# Variants of a helical minibinder against a Musaceae pectinesterase inhibitor domain-containing protein

The starting design was a four-helix minibinder of 67 residues, modelled against a pectinesterase inhibitor domain-containing protein from Musaceae.

Target sequence: MMATHLFILFSLSSSLLPPASATSSPGGHGPSKDDGDIASICSHTDYVSLCINAAHTYGHAYAVIDAASLLGMHIHMASDRTQTVKDLASLLAAKPSSSHSVKQALAICIKLYGDALDDLVKGSDAIKARDEGTANSMLSGVISYYSTCDDAFTEIPASNPLSKQDGTLMHIVSNALALAHLILSKGP

Starting binder sequence: SKSLVEEFVDDNGLSAQEMVDILERVLKQTTNPRKRALIQRFLAEAPGMSPEEVKQAFVELIKQPQQ

Here is the predicted structure of the unmutated complex.
Amino acid sequence: MMATHLFILFSLSSSLLPPASATSSPGGHGPSKDDGDIASICSHTDYVSLCINAAHTYGHAYAVIDAASLLGMHIHMASDRTQTVKDLASLLAAKPSSSHSVKQALAICIKLYGDALDDLVKGSDAIKARDEGTANSMLSGVISYYSTCDDAFTEIPASNPLSKQDGTLMHIVSNALALAHLILSKGP
Amino acid sequence: SKSLVEEFVDDNGLSAQEMVDILERVLKQTTNPRKRALIQRFLAEAPGMSPEEVKQAFVELIKQPQQ
């Protein structure tokens, strides 16, 4: 294996990942109690295994594991995955054997993934401002962008090569909506 | 387990030659000097690699952040 790993700065939007420093309680929780809390919080989502996996993948970046941090983990996961899928769509559009209609559908998806990244930021900001109406509008819009990418392929003789990824992304953001409702319906 | 990029490569059945062809096309379109250098190094090294080595190098290149 070529071990020459090229050094490039990660330029993920850091603004989508709220630091735990804003409201961290001193003293924290024991790890076994946090495990029970994760399962309990994730039971409010439609995709429980995905919610638990988000905690395992992103939990190390948060001082406290609660509904708010789990929501932040889902937004971070959606943003990371959307950027990757957008880049993959761009690579497929560069593939010499891709037909005109496939390239056109991929161009639509690339634009929609960009819009999704923007609206994930706006949704995150709305949650921080405790503006549930805006948060719901932004996150629901993100889900519709993934669905619209799938729809771009229904009128051509080719399947969406990113269909699995669009499905997973819709599930991540569905969980984020549920967690946002849980947090914002309870008040400060 | 497989990364999202590796899963994508496998799901789309991309051959080593297709991965090379893609990055040759991308190189013609890309003006970012860092991105160009990464692609050029991949293209220079690929002839000496097995198909599996090409796949792993392609996956690692794509996992790098896009500016």

The binder lay along the target helix spanning Asp80 to Ala94. From its first helix, Leu4 rested against target Arg81, Thr84 and Val85, Phe8 covered target Leu88, Leu92 and Leu162, and Asp11 paired with target Lys164. Binder Ile22 and Ile62 met at target Leu91, while binder Glu18 formed a salt bridge with Lys95 in the following target loop.

All structures and binding effects here are model predictions, and experiments might show otherwise. Each step was compared with the working design, the best variant up to that point.

## Step 1: Leu38Gly

Leu38Gly, in helix 3, reduced predicted binding. The leucine had no stable contact with the target, and the variant could not be placed reliably. Glycine favors helices poorly, so the cost may have been to the binder's own fold.

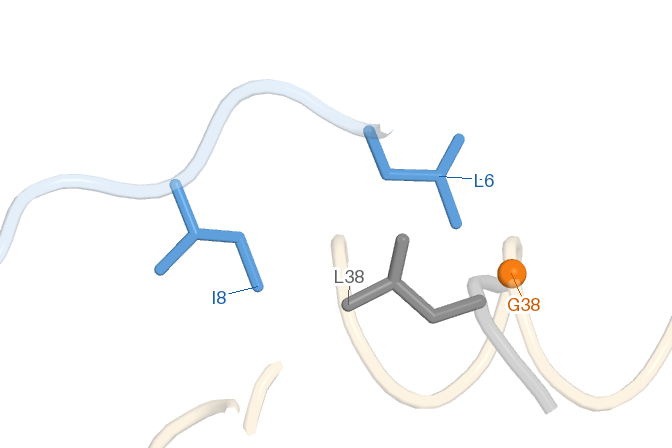
Leu38Gly near target Leu6 and Ile8, with the old side chain in gray, the new one in orange and target residues in blue. In every panel, a dashed line is a polar contact in that particular model; a bond that most other predictions lack is treated as absent in the text.

## Step 2: Glu7Asp/Leu14Glu/Val26Arg/Ile62Thr

With Glu7Asp/Leu14Glu/Val26Arg/Ile62Thr, predicted binding was much weaker, and no dependable pose emerged. Binder Leu14 had lain against target Lys95 and Ile62 against target Leu91, while Glu7 and Val26 only grazed the surface. Making three hydrophobic side chains polar or charged probably undermined packing, though no single mutation could be blamed.

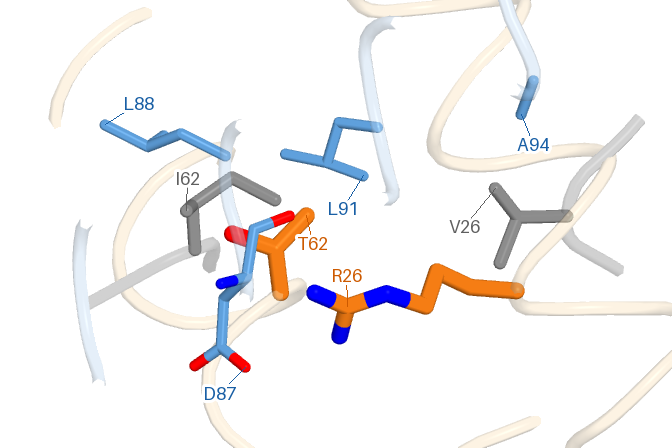
Ile62Thr and Val26Arg with target Asp87, Leu88, Leu91 and Ala94.

## Step 3: Glu18Pro

Glu18Pro, in helix 2, greatly reduced predicted binding and left the pose uncertain. Proline cannot reproduce the glutamate's salt bridge to target Lys95. It also lacks a backbone amide hydrogen and may have distorted the helix.

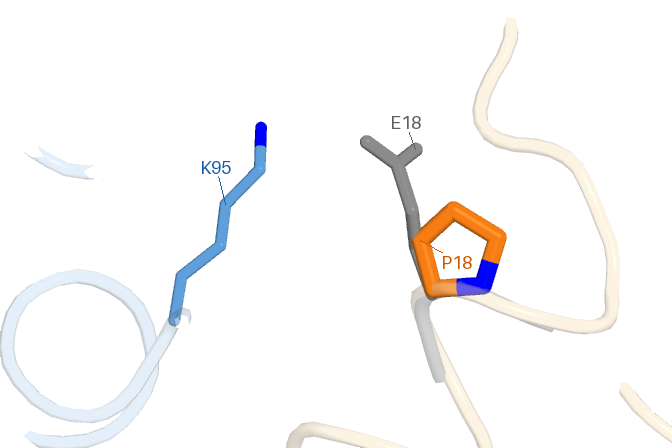
Glu18Pro beside target Lys95.

## Step 4: Met49Trp

The loop mutation Met49Trp was expected to give a weaker binder. Methionine had made no lasting contact with the target, and the variant had no reliable pose, so the contacts did not explain the loss.

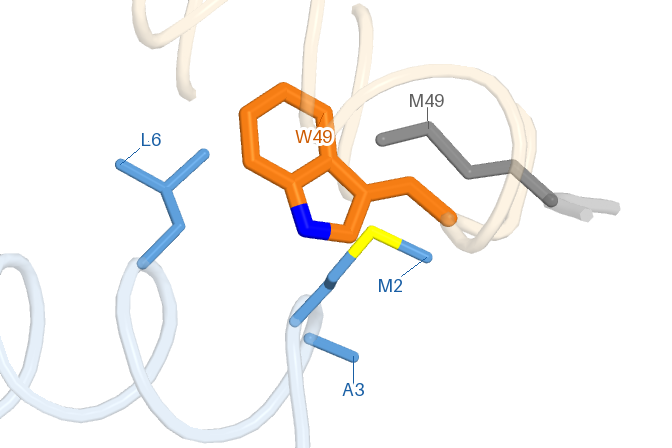
Met49Trp with target Met2, Ala3 and Leu6.

## Step 5: Ile62Arg

Predicted binding fell sharply with Ile62Arg in helix 4. Isoleucine had packed against target Leu91, whereas the arginine variant could not be positioned with confidence. A long, charged side chain was probably a poor partner for that leucine, since burying a charge strips it of water.

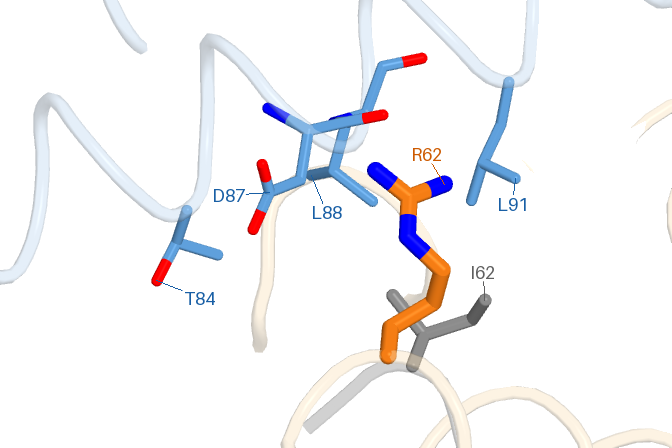
Ile62Arg with target Thr84, Asp87, Leu88 and Leu91.

## Step 6: Arg34Tyr

Arg34Tyr, in helix 3, weakened predicted binding. The arginine had no persistent partner on the target and the variant's placement was uncertain, leaving the cause unclear. The starting sequence remained the working design.

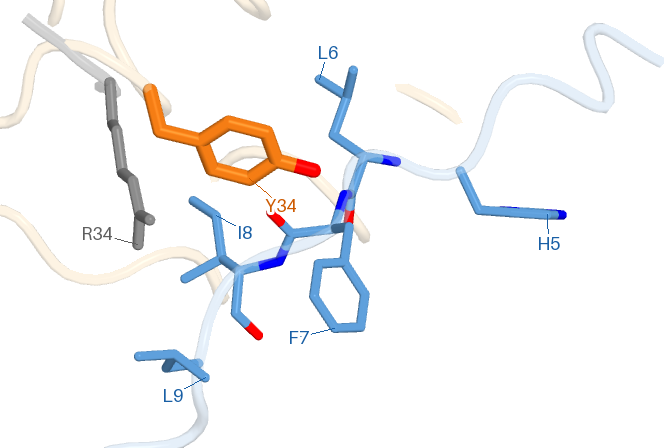
Arg34Tyr with the target segment from His5 to Leu9.

## Step 7: Pro65Leu

Pro65Leu, in helix 4, improved predicted binding and entered the working design. Proline had only brushed target Ile8, and leucine made no consistent contact of its own. The binder shifted, however: its Gln66 gained hydrogen bonds to target Thr84 and Asp87, and its Lys35 to the backbone of target Phe10, while its Leu14 left target Lys95. Removing proline may have regularized the end of the helix and positioned the neighboring glutamine better.

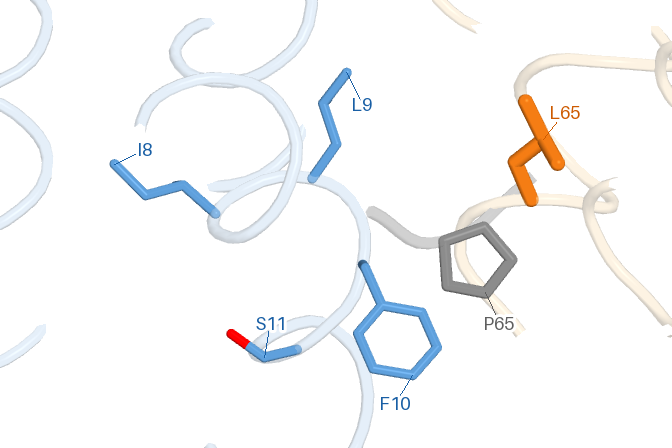
Pro65Leu with target Ile8, Leu9, Phe10 and Ser11.

## Step 8: Val5Met

Val5Met, in helix 1, made predicted binding much weaker. Valine had lightly touched target Thr84 and Leu88. Methionine packed against Leu88, and binder Val26 reached target Phe10. Along helix 1, though, Leu4 lost target Val85, Phe8 lost target Leu162, and Asn12 lost its hydrogen bond to the backbone of target Pro161. The longer side chain may have made its own contact by displacing its neighbors.

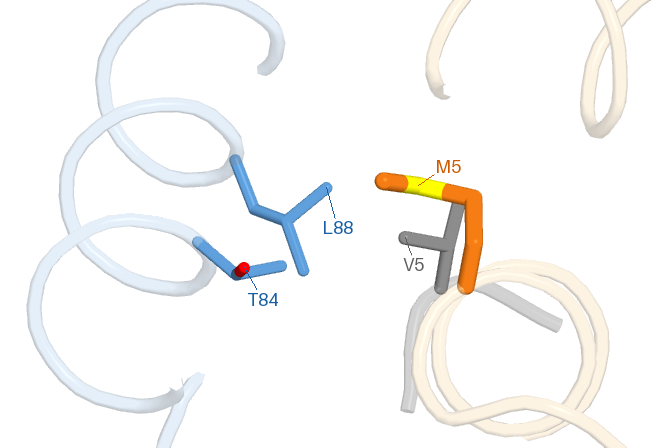
Val5Met with target Thr84 and Leu88.

## Step 9: Phe8Val

Predicted binding was much stronger with Phe8Val, which was carried forward. Valine kept the contacts with target Leu88 and Leu162 and added target Gln165. Target Leu92, previously covered by the ring, was taken up by binder Leu14. The gain came despite the loss of the salt bridge between binder Glu18 and target Lys95, and suggested that a compact side chain let helix 1 sit more comfortably on the target's leucines.

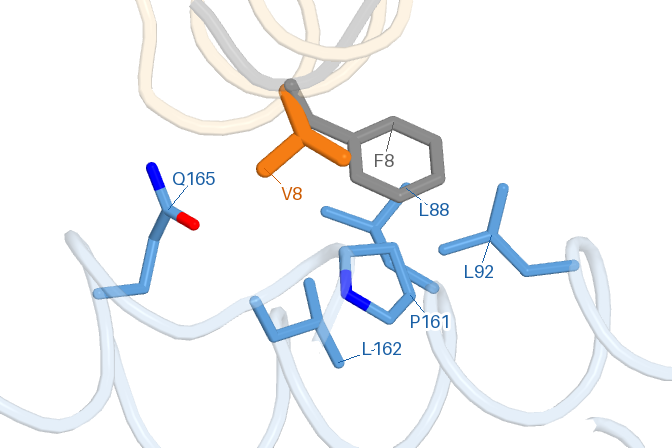
Phe8Val among target Leu88, Leu92, Leu162 and Gln165.

## Step 10: Leu4Met

Leu4Met left predicted binding essentially unchanged. Methionine retained leucine's contacts with target Arg81, Thr84 and Gln165 and also reached Val85 and Leu88, but binder Asp11 lost a hydrogen bond to target Gln165. These effects may have cancelled, and the working design kept leucine.

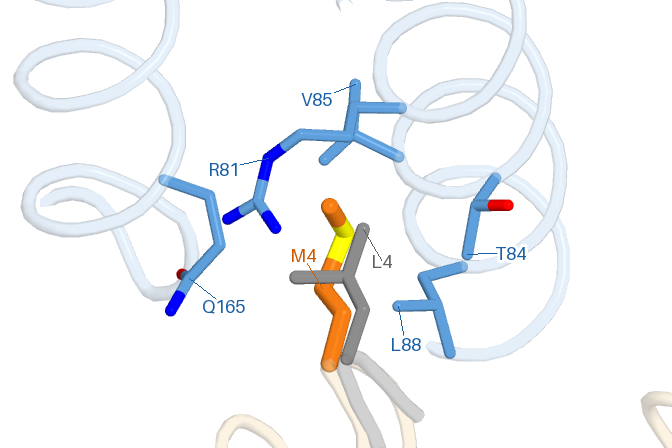
Leu4Met with target Arg81, Thr84, Val85, Leu88 and Gln165.

## Step 11: Glu18Lys

The Glu18Lys variant was expected to be a far weaker binder. Even without its salt bridge, the glutamate had rested against target Lys95. Lysine held no such contact, and binder Lys35 also lost its hydrogen bond to target Phe10. Repulsion from Lys95 was a likely cause. Together with Glu18Pro, this suggested that the acidic side chain was worth keeping.

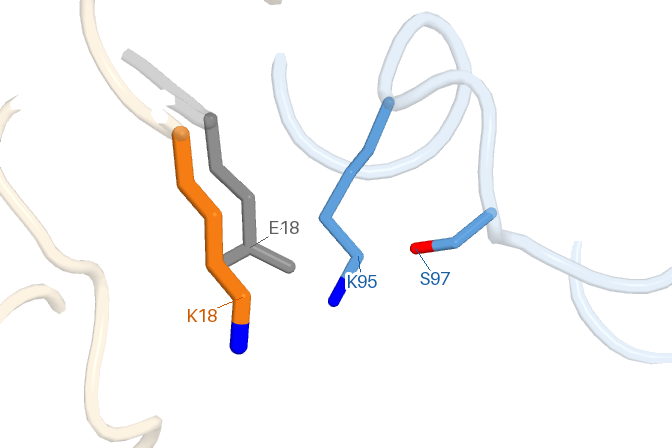
Glu18Lys with target Lys95 and Ser97.

## Step 12: Leu4Tyr

Leu4Tyr cut predicted binding severely. Leucine had fitted against target Arg81, Thr84 and Gln165, but no trustworthy pose was found with tyrosine. Since flexible methionine had been tolerated, the rigid, bulky ring was probably the difficulty.

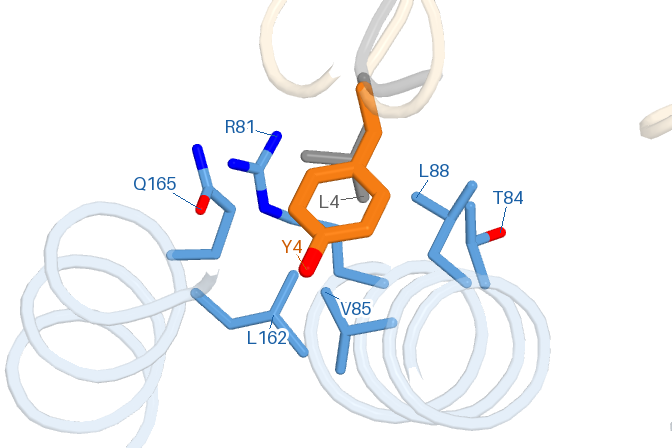
Leu4Tyr with target Arg81, Thr84, Val85 and Gln165.

## Step 13: Leu23Phe

Leu23Phe, in helix 2, strengthened predicted binding and joined the working design. Leucine had not engaged the target consistently, whereas phenylalanine reached target Leu91, alongside binder Ile22 and Ile62. The salt bridge from binder Glu18 to target Lys95 also returned. Here the larger side chain seemed to fill available space.

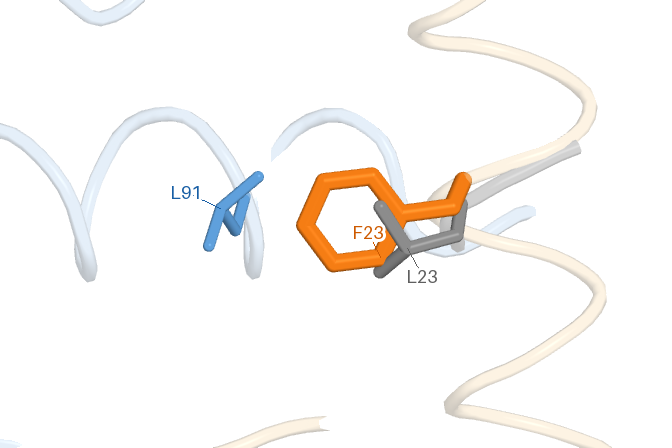
Leu23Phe beside target Leu91.

## Step 14: Ile22Glu/Gln29His/Ile62Tyr/Gln66Arg

Ile22Glu/Gln29His/Ile62Tyr/Gln66Arg gave much weaker predicted binding. Binder Glu22 stayed on target Leu91 but lost isoleucine's contact with target Lys95. Binder Tyr62 lay on target Leu88 instead of Leu91, and binder Phe23 also came away from Leu91. Binder Arg66 exchanged glutamine's hydrogen bonds to target Thr84 and Asp87 for contacts with Gln83 and Asp80, including a salt bridge to the latter. Position 29 stayed peripheral.

Disruption of the hydrophobic cluster around target Leu91 was a plausible cause, although the mutations' effects could not be separated.

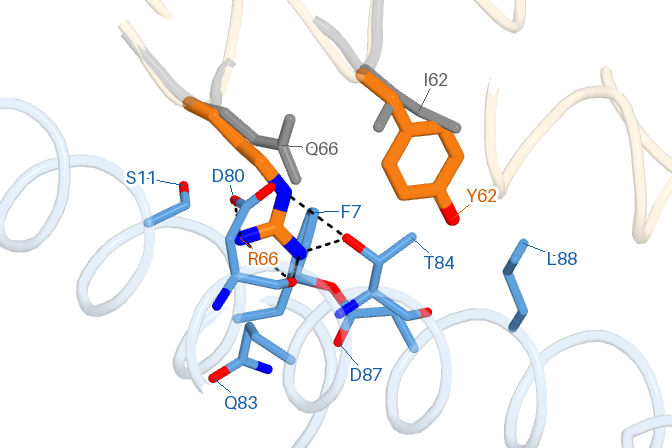
Gln66Arg and Ile62Tyr with target Asp80, Gln83, Thr84, Asp87 and Leu88.

## Step 15: Val8Leu

With Val8Leu, predicted binding was greatly reduced. Leucine still touched target Leu88 and Gln165 but traded Leu162 for Val85, a modest change for so large an effect. Both leucine and phenylalanine had now fared far worse than valine, pointing to a preference for its small, beta-branched shape.

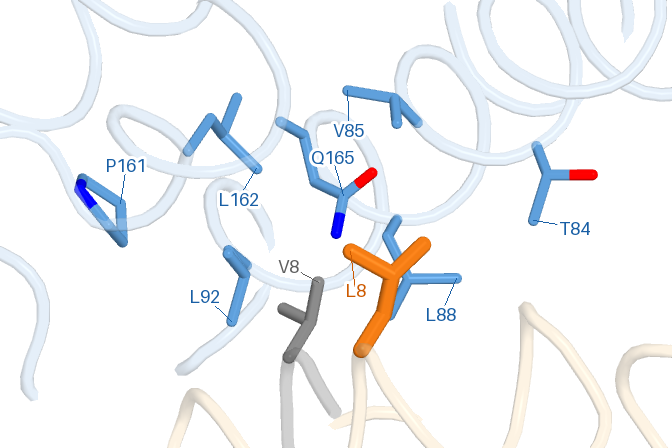
Val8Leu among target Val85, Leu88, Leu162 and Gln165.

## Step 16: Asn12Val/Arg25Glu/Gln29Lys/Gln66Arg

Asn12Val/Arg25Glu/Gln29Lys/Gln66Arg was expected to be a stronger binder and became the working design. Binder Val12 gave up asparagine's hydrogen bond to the backbone of target Pro161 and packed against target Leu92. Binder Glu25 kept target Pro96, lost Ala94, and removed a positive charge from the vicinity of target Lys103. Binder Arg66 formed salt bridges with target Asp80 and Asp87 and a hydrogen bond to Thr84, while binder Lys29 had no regular partner.

The pose also moved, pairing binder Glu7 with target Arg81 and bringing binder Val8 onto target Thr84 and off Leu162. Better charge matching and added hydrophobic packing may both have helped, but the credit belonged to the set. Gln66Arg had, after all, also been part of the unsuccessful step 14.

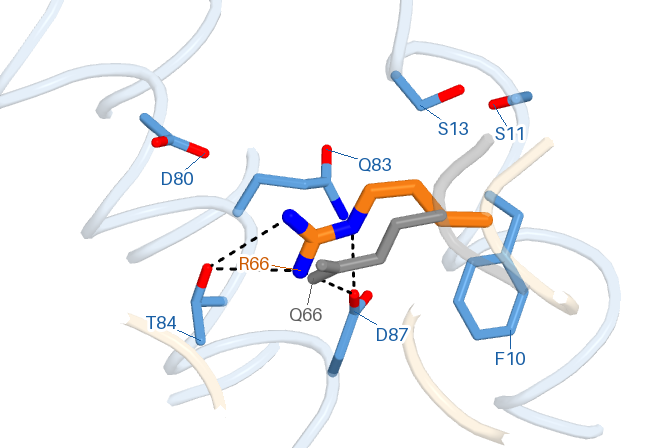
Gln66Arg with target Asp80, Gln83, Thr84 and Asp87.

## Step 17: Leu14Arg

Leu14Arg, in the loop after helix 1, reduced predicted binding and was not kept. Arginine preserved the contact with target Leu92 but brought a positive charge close to target Lys95. Binder Asp21 lost target Pro96, while binder Asp11 and Ile62 gained target Lys164 and Leu88, respectively. Charge repulsion may have outweighed those additions.

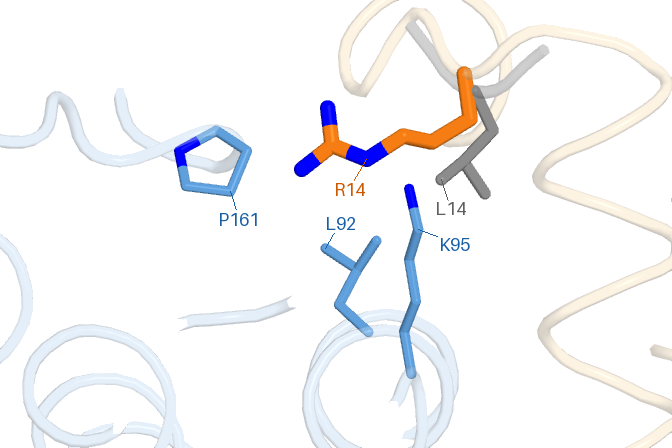
Leu14Arg with target Leu92, Lys95 and Pro161.

## The final design

The best design was that of step 16, carrying Phe8Val/Asn12Val/Leu23Phe/Arg25Glu/Gln29Lys/Pro65Leu/Gln66Arg. Its predicted binding was much stronger than that of the starting design, and its interface was modelled with confidence.

Final binder sequence: SKSLVEEVVDDVGLSAQEMVDIFEEVLKKTTNPRKRALIQRFLAEAPGMSPEEVKQAFVELIKQLRQ

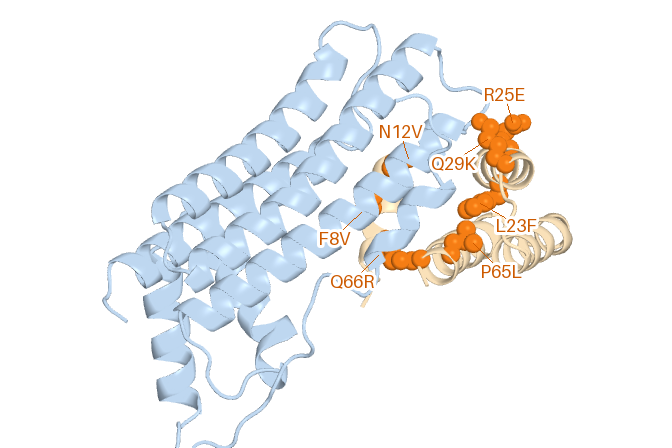
The final complex, with the target in pale blue, the binder in pale orange and side chains that differ from the start as orange spheres.

## What this target wants from a binder

The predictions favor closely fitted hydrophobic side chains over target Leu88, Leu91 and Leu92. On binder helix 1, that means valine at positions 5 and 8 and leucine or methionine at 4. Binder Val9 adds to the cover of Leu88, and binder Val12 and Leu14 cover Leu92. Around target Leu91, the favored arrangement is binder Ile22 and Ile62 with an aromatic Phe23.

At the edges, the predictions favor complementary charges, most clearly binder Glu18 by target Lys95. Binder Arg66 between target Asp80 and Asp87, and binder Glu7 by target Arg81, fit this pattern, though neither was tested alone. Leucine is preferred to proline at binder position 65.

The predictions argue against larger side chains at binder positions 5 and 8, tyrosine at 4, proline at 18, and positive charge at 14, 18 or 62. Positions without stable target contacts also call for care, since Arg34Tyr, Leu38Gly and Met49Trp each reduced predicted binding.